Client: This site on a DUF3224 domain-containing protein from Streptomycetaceae mixes aromatic and aliphatic side chains with charged groups and exposed backbone. How can a minibinder cover the greasy parts while satisfying the polar ones?

The target is: MTEQPTAGTFACDNWQEKPAAGEADNGVRTARASSVNIYRGLVEGTGHCEYTLVYRSGGDGVFSGYERITGAVAGRKGSLVLEHRGTFSATTISCALTVVPGSGTDELTGVTGSGGFTASHGEEATAYAFEAEWAAAG

The starting 66-residue binder is: MTEKEKERYARYGIYPLPEEIIAKIEEEAREKLAEKGITSFGIITQFVKEMKKVGAKYKKEYKEKQ

In silico complex, binder last:
Amino acid sequence: MTEQPTAGTFACDNWQEKPAAGEADNGVRTARASSVNIYRGLVEGTGHCEYTLVYRSGGDGVFSGYERITGAVAGRKGSLVLEHRGTFSATTISCALTVVPGSGTDELTGVTGSGGFTASHGEEATAYAFEAEWAAAG
Amino acid sequence: MTEKEKERYARYGIYPLPEEIIAKIEEEAREKLAEKGITSFGIITQFVKEMKKVGAKYKKEYKEKQ
């Protein structure tokens, strides 16, 4: 995700992180984290994230996890789950977002979609891109 | 200090405090994050909040000493 229209912003709150697998001989370790994202824009609402992080010896790494968002997407109320997959350095997080098929509730039933974000050290909020689609009526 | 840095620190509520004070604020913010076990990924997500919190403390103390 790089040069795409911004759909909105979110702010990350309540970050908690705990070691998981300890440091291997090559310096690699894992951690689990959780947080709450407050969304504005195309998405309005609150997301609850759970991540697994892999730190390499240099402090960069990769991560994945899931976020359940409750609120509204393009004015449709409900909840959905996003898969997060990405990488990070000391200054930047780059993440791809994908709607987990079948996760939409209420007015979000049948939602699919994808997007992403880049979070940068020193910035208050993170701009995100997101496109939502609904299955053709059956 | 560049114009972008001034704008950033103003958003944190700490410009135009002296550069020495701003440096102490950043040092303490990073120390508080480290005390919580927050490392590179989490620092990216929490740094500005901690800068604002620590900055507010230093700003209050600086004014009281003037």

Consultant: We can compare each mutant with the parent sequence, meaning the best design so far. All structures and outcomes here come from computational predictions assessed at the interface, not from measurements.

Client: What happens with binder Lys49 to Leu, in helix 3?

Consultant: It is predicted to be severely damaging, so Lys49 stays. The lysine lies against target Asp13 and forms a salt bridge that leucine cannot make. That loss may be the cause, but the mutant cannot be placed reliably on the target, so its contacts are unknown.

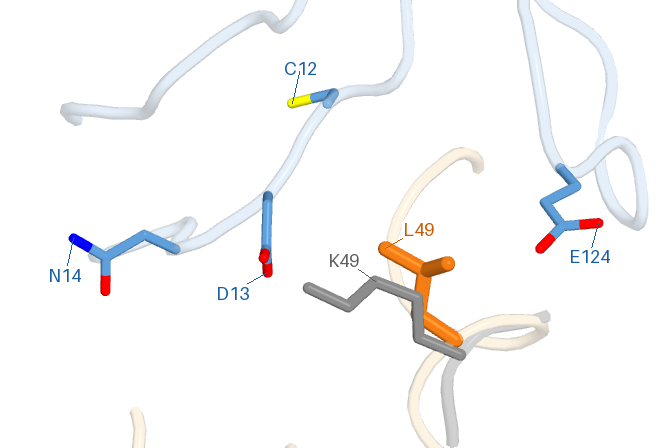
Binder Lys49 to Leu, with the old side chain gray, the new one orange, and target Cys12, Asp13, Asn14 and Glu124 blue. Each close-up shows one of several predicted models, with close polar atoms joined by dashes; the description keeps to bonds found in a majority of the models.

Client: And Gln46 to Met, in the same helix?

Consultant: This is predicted to be tolerated, without gain, and is not kept. Glutamine hydrogen-bonds to the backbone of target Cys12 and touches Trp15. Methionine rests against target Cys12, Asp13 and Trp15, perhaps making up in packing for the lost bond.

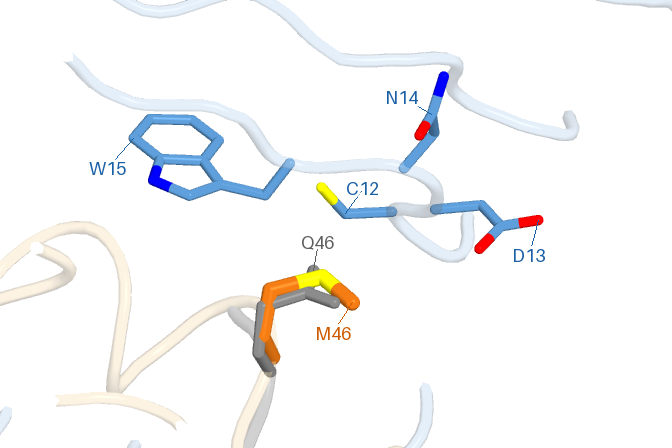
Binder Gln46 to Met, with target Cys12, Asp13 and Trp15.

Client: What about Arg30 to Met, in the binder's helix 2?

Consultant: The calculation favors it, and Met30 enters the parent sequence. Arginine hydrogen-bonds to target His121, whereas methionine has no lasting contact with the target. The contacts do not explain the gain.

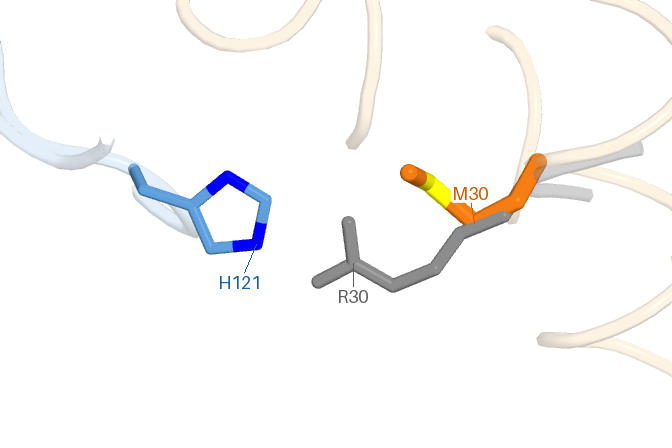
Binder Arg30 to Met, with target His121.

Client: How does binder Gln46 to Trp fare?

Consultant: It is strongly disfavored by the calculation. No dependable arrangement of the complex emerges. Possibly the bulky indole cannot fit where glutamine meets target Cys12 and Trp15. Gln46 remains.

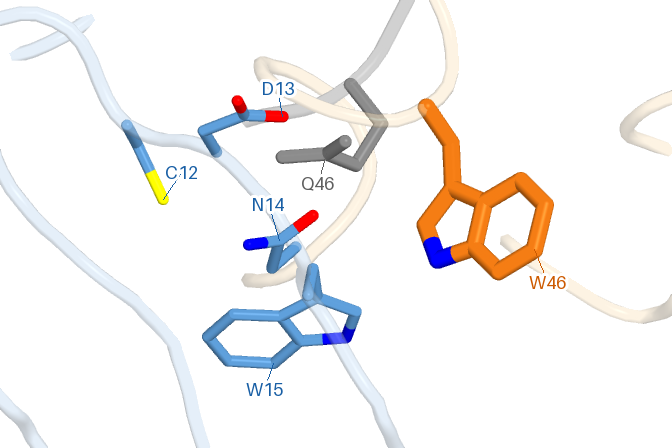
Binder Gln46 to Trp, with target Cys12, Asn14 and Trp15.

Client: And binder Thr45 to Leu, in helix 3?

Consultant: That is predicted to be advantageous and is carried forward. Threonine touches only target Cys12, while leucine also reaches Trp15 and Ile93. A larger, nonpolar side chain probably covers this hydrophobic patch better than a short one bearing a hydroxyl.

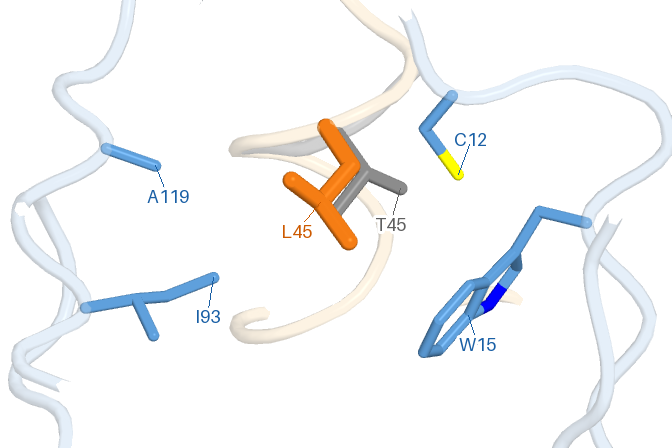
Binder Thr45 to Leu, with target Cys12, Trp15 and Ile93.

Client: What does binder Phe41 to Tyr do, earlier in that helix?

Consultant: It is predicted to be damaging, so Phe41 stays. Phenylalanine nestles among target Trp15, Tyr51, Leu53, Tyr55, Phe63, Phe88 and Ile93. Tyrosine keeps these neighbors except Tyr51. Its hydroxyl is likely costly to bury in so nonpolar a pocket.

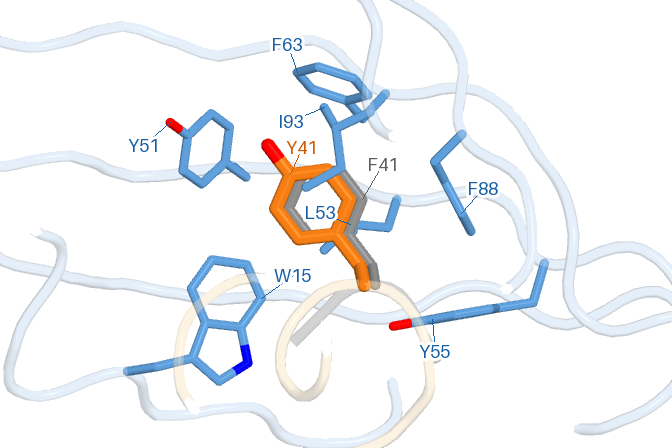
Binder Phe41 to Tyr, with target residues including Trp15, Tyr51, Phe63 and Phe88.

Client: And Phe47 to Tyr, also in the binder's helix 3?

Consultant: The calculation finds it tolerated but no better, and Phe47 is retained. Both rings lie against target His121. Tyrosine adds target Gly122, while binder Ile44 loses touch with His121, so the changes may cancel.

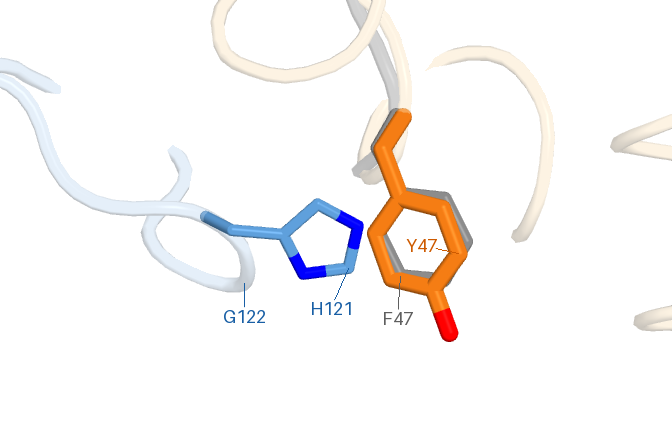
Binder Phe47 to Tyr, with target His121 and Gly122.

Client: With Leu45 now beside it, how does binder Gln46 to Met compare?

Consultant: Again it is predicted to be tolerated, leaving the parent sequence unchanged. Methionine touches target Cys12 and Trp15 without glutamine's hydrogen bond, suggesting that this bond is replaceable.

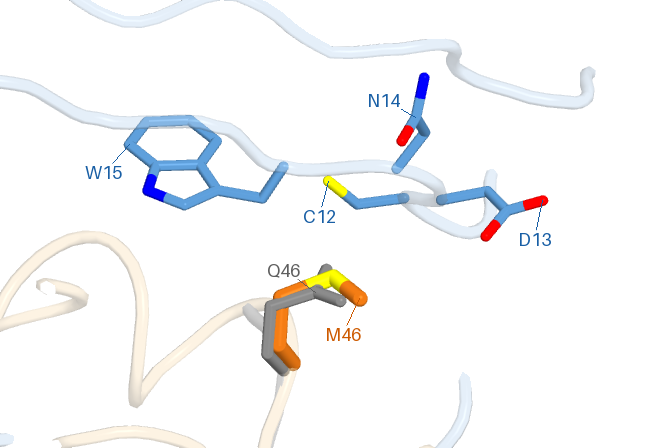
Binder Gln46 to Met, with target Cys12, Asp13, Asn14 and Trp15.

Client: What about binder Thr39 to Arg, in the loop before helix 3?

Consultant: This substitution is favored by the calculation and joins the parent sequence. Threonine hydrogen-bonds to target Glu17, Arg29 and Tyr55, and leans on the Tyr55 ring. Arginine bonds to Glu17 through its own backbone and lies along Arg29 and Tyr55. These contacts apparently outweigh placing two positive charges close together.

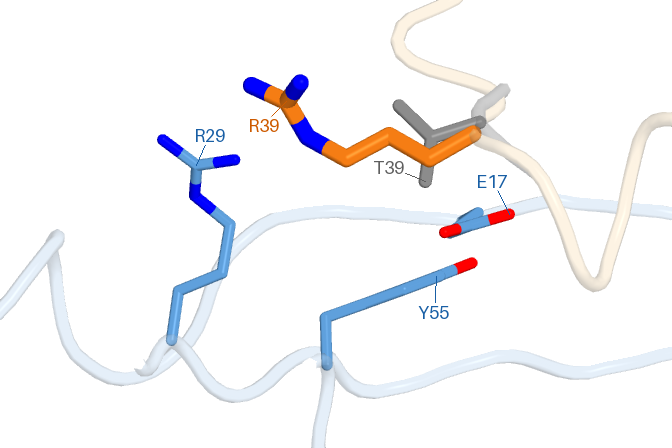
Binder Thr39 to Arg, with target Glu17, Arg29 and Tyr55.

Client: And then binder Arg39 to Gln?

Consultant: It is predicted to be tolerated, with no advantage, so Arg39 stays. Glutamine preserves the backbone bond to target Glu17 and the contact with Tyr55, and it hydrogen-bonds to target Arg29. Relieving the charge repulsion seems to bring little net benefit.

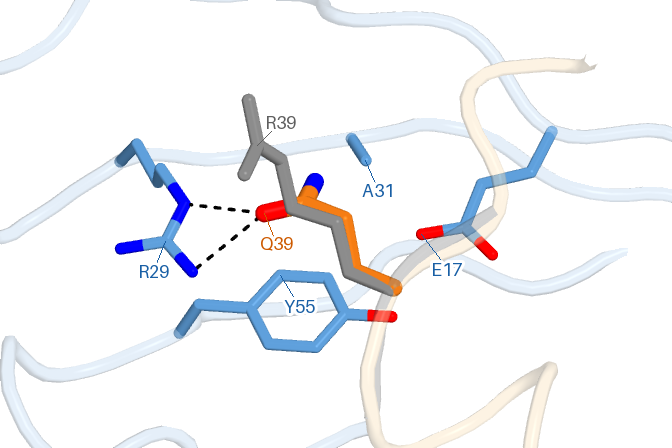
Binder Arg39 to Gln, with target Glu17, Arg29, Ala31 and Tyr55.

Client: How about binder Ile44 to Leu, in helix 3?

Consultant: The calculation strongly disfavors it, and Ile44 remains. Isoleucine spans two target segments, Ala90 through Ile93 and Ala119 through His121. Leucine loses Ala119 and Ser120, and a new hydrogen bond from binder Lys49 to the backbone of target Cys12 does not compensate. Since the two residues are isomers, branching position probably decides the fit.

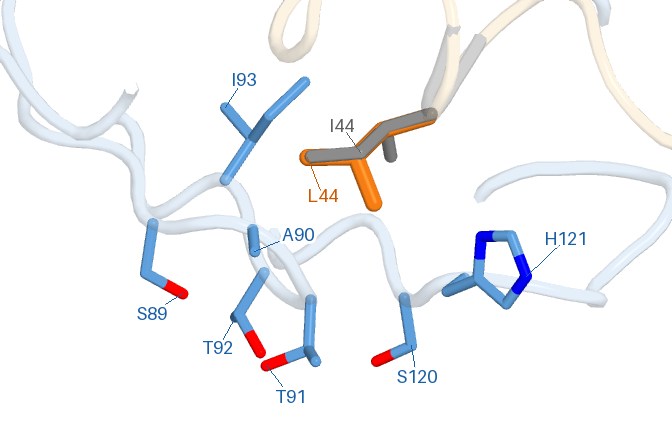
Binder Ile44 to Leu, with target Ser89 through Ile93, Ser120 and His121.

Client: What happens with binder Gly42 to Trp, in the same helix?

Consultant: This mutant is predicted to be highly damaging and is set aside. Glycine only grazes target Trp15, Glu17 and Tyr55, and with tryptophan the binder has no trustworthy placement. There may simply be no room for a large side chain.

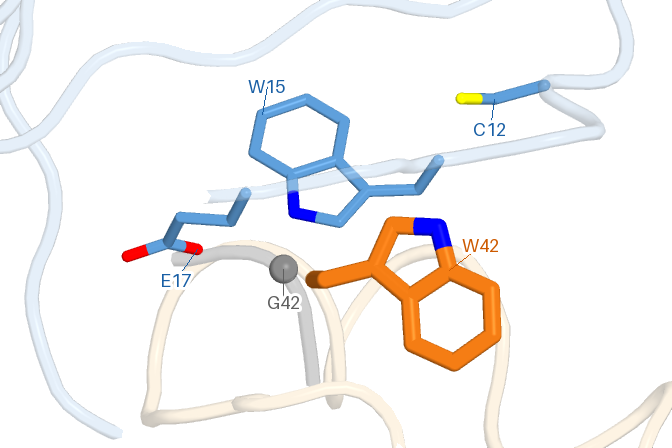
Binder Gly42 to Trp, with target Cys12, Trp15 and Glu17.

Client: Back in the binder's loop, what about Arg39 to Asp?

Consultant: The charge reversal is predicted to be tolerated but no improvement, so Arg39 is kept. Aspartate forms a salt bridge with target Arg29 and still touches Tyr55. Arginine, glutamine and aspartate all make the backbone bond to target Glu17, which may matter more than their charge.

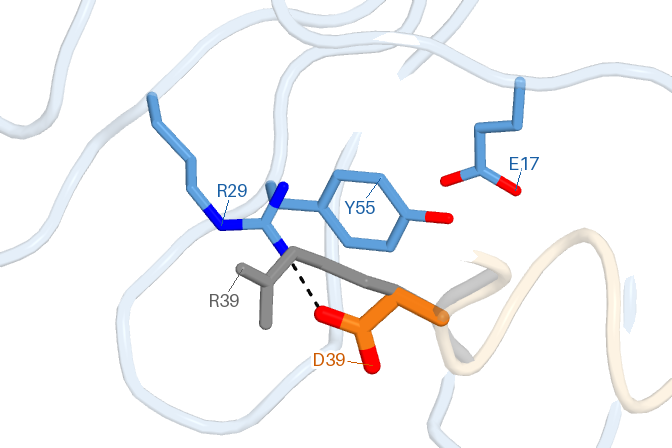
Binder Arg39 to Asp, with target Glu17, Arg29 and Tyr55.

Client: And binder Gln46 to His?

Consultant: It is heavily disfavored by the calculation and is not adopted. Histidine touches target Cys12 and Trp15 but lacks glutamine's hydrogen bond. Binder Phe47 gains contact with target Gly122, yet binder Arg39 loses its bond to Glu17 and its packing against Arg29, and binder Phe41 loses a backbone bond to target Tyr55. Given the methionine and tryptophan results, a rigid ring here seems to unseat the binder where a flexible chain fits.

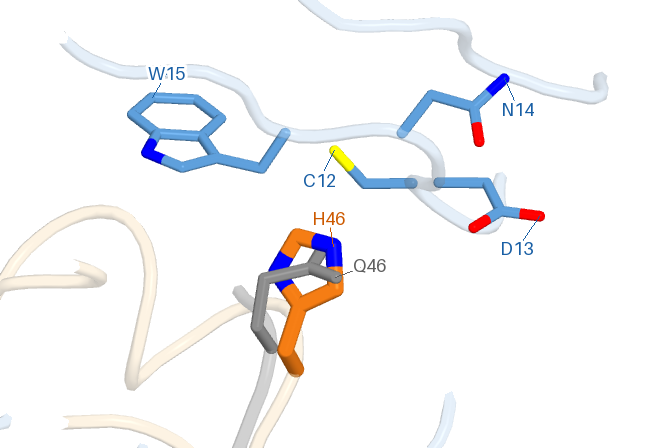
Binder Gln46 to His, with target Cys12, Asp13 and Trp15.

Client: What does Ile38 to Glu do, in the binder's loop?

Consultant: It is predicted to be damaging, so Ile38 stays. A nonpolar contact with target Trp15 gives way to a negative charge near target Glu17. Binder Phe47 picks up target Gly122, but binder Arg39, Phe41 and Gln46 lose their hydrogen bonds to target Glu17, Tyr55 and Cys12, respectively. Repulsion and lost packing plausibly shift this region.

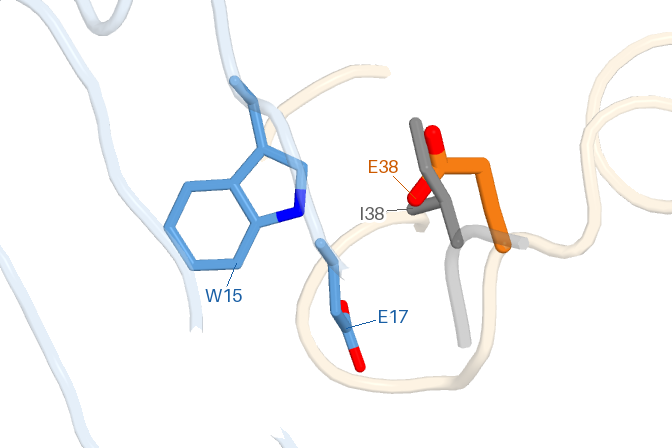
Binder Ile38 to Glu, with target Trp15 and Glu17.

Client: And binder Phe47 to Ile?

Consultant: The calculation disfavors it, and Phe47 stays. Isoleucine still meets target His121, while binder Ile44 no longer does. The tolerated tyrosine causes that same loss, so the missing aromatic ring is the likelier explanation.

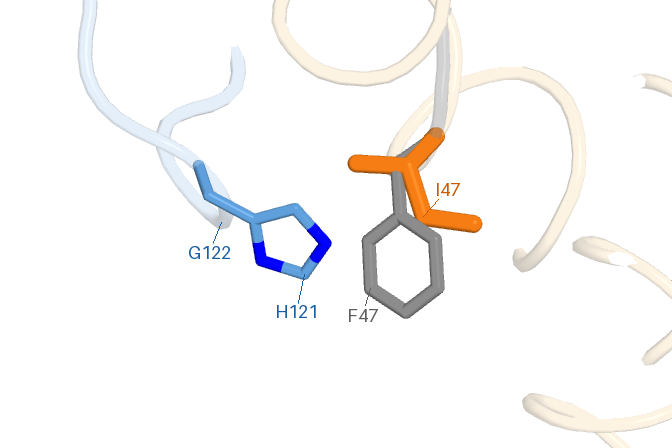
Binder Phe47 to Ile, with target His121 and Gly122.

Client: Which design comes out best overall?

Consultant: The binder combining Arg30 to Met, Thr45 to Leu and Thr39 to Arg is strongly favored over the start, with a confidently predicted interface.

Its sequence is: MTEKEKERYARYGIYPLPEEIIAKIEEEAMEKLAEKGIRSFGIILQFVKEMKKVGAKYKKEYKEKQ

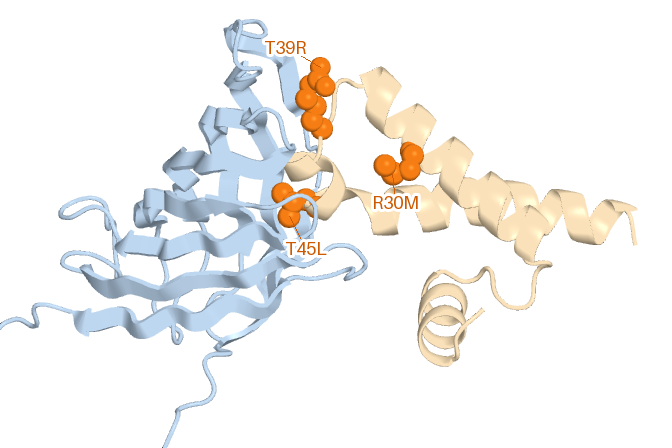
The whole final complex, with the target pale blue, the binder pale orange, and side chains that differ from the start as orange spheres.

Client: So what does this target want from a binder?

Consultant: The predictions favor a closely fitted hydrophobic face on binder helix 3: Phe41 in the aromatic pocket, beta-branched Ile44 spanning target Ile93 and Ala119, Leu45 reaching target Trp15, and an aromatic ring at position 47 against target His121. Around that face, they favor nonpolar Ile38, a flexible glutamine or methionine at 46, and Lys49 paired with target Asp13. Binder position 39 accepts arginine, glutamine or aspartate, and methionine is preferred to arginine at 30 for unclear reasons. Binder Tyr12, Ser40, Val48 and Lys52 also make contacts, though no mutant tests them.

The predictions argue against a hydroxyl on the binder's ring at 41, great bulk at 42, leucine at 44 or 49, rings at 46, isoleucine at 47, and a negative charge at 38.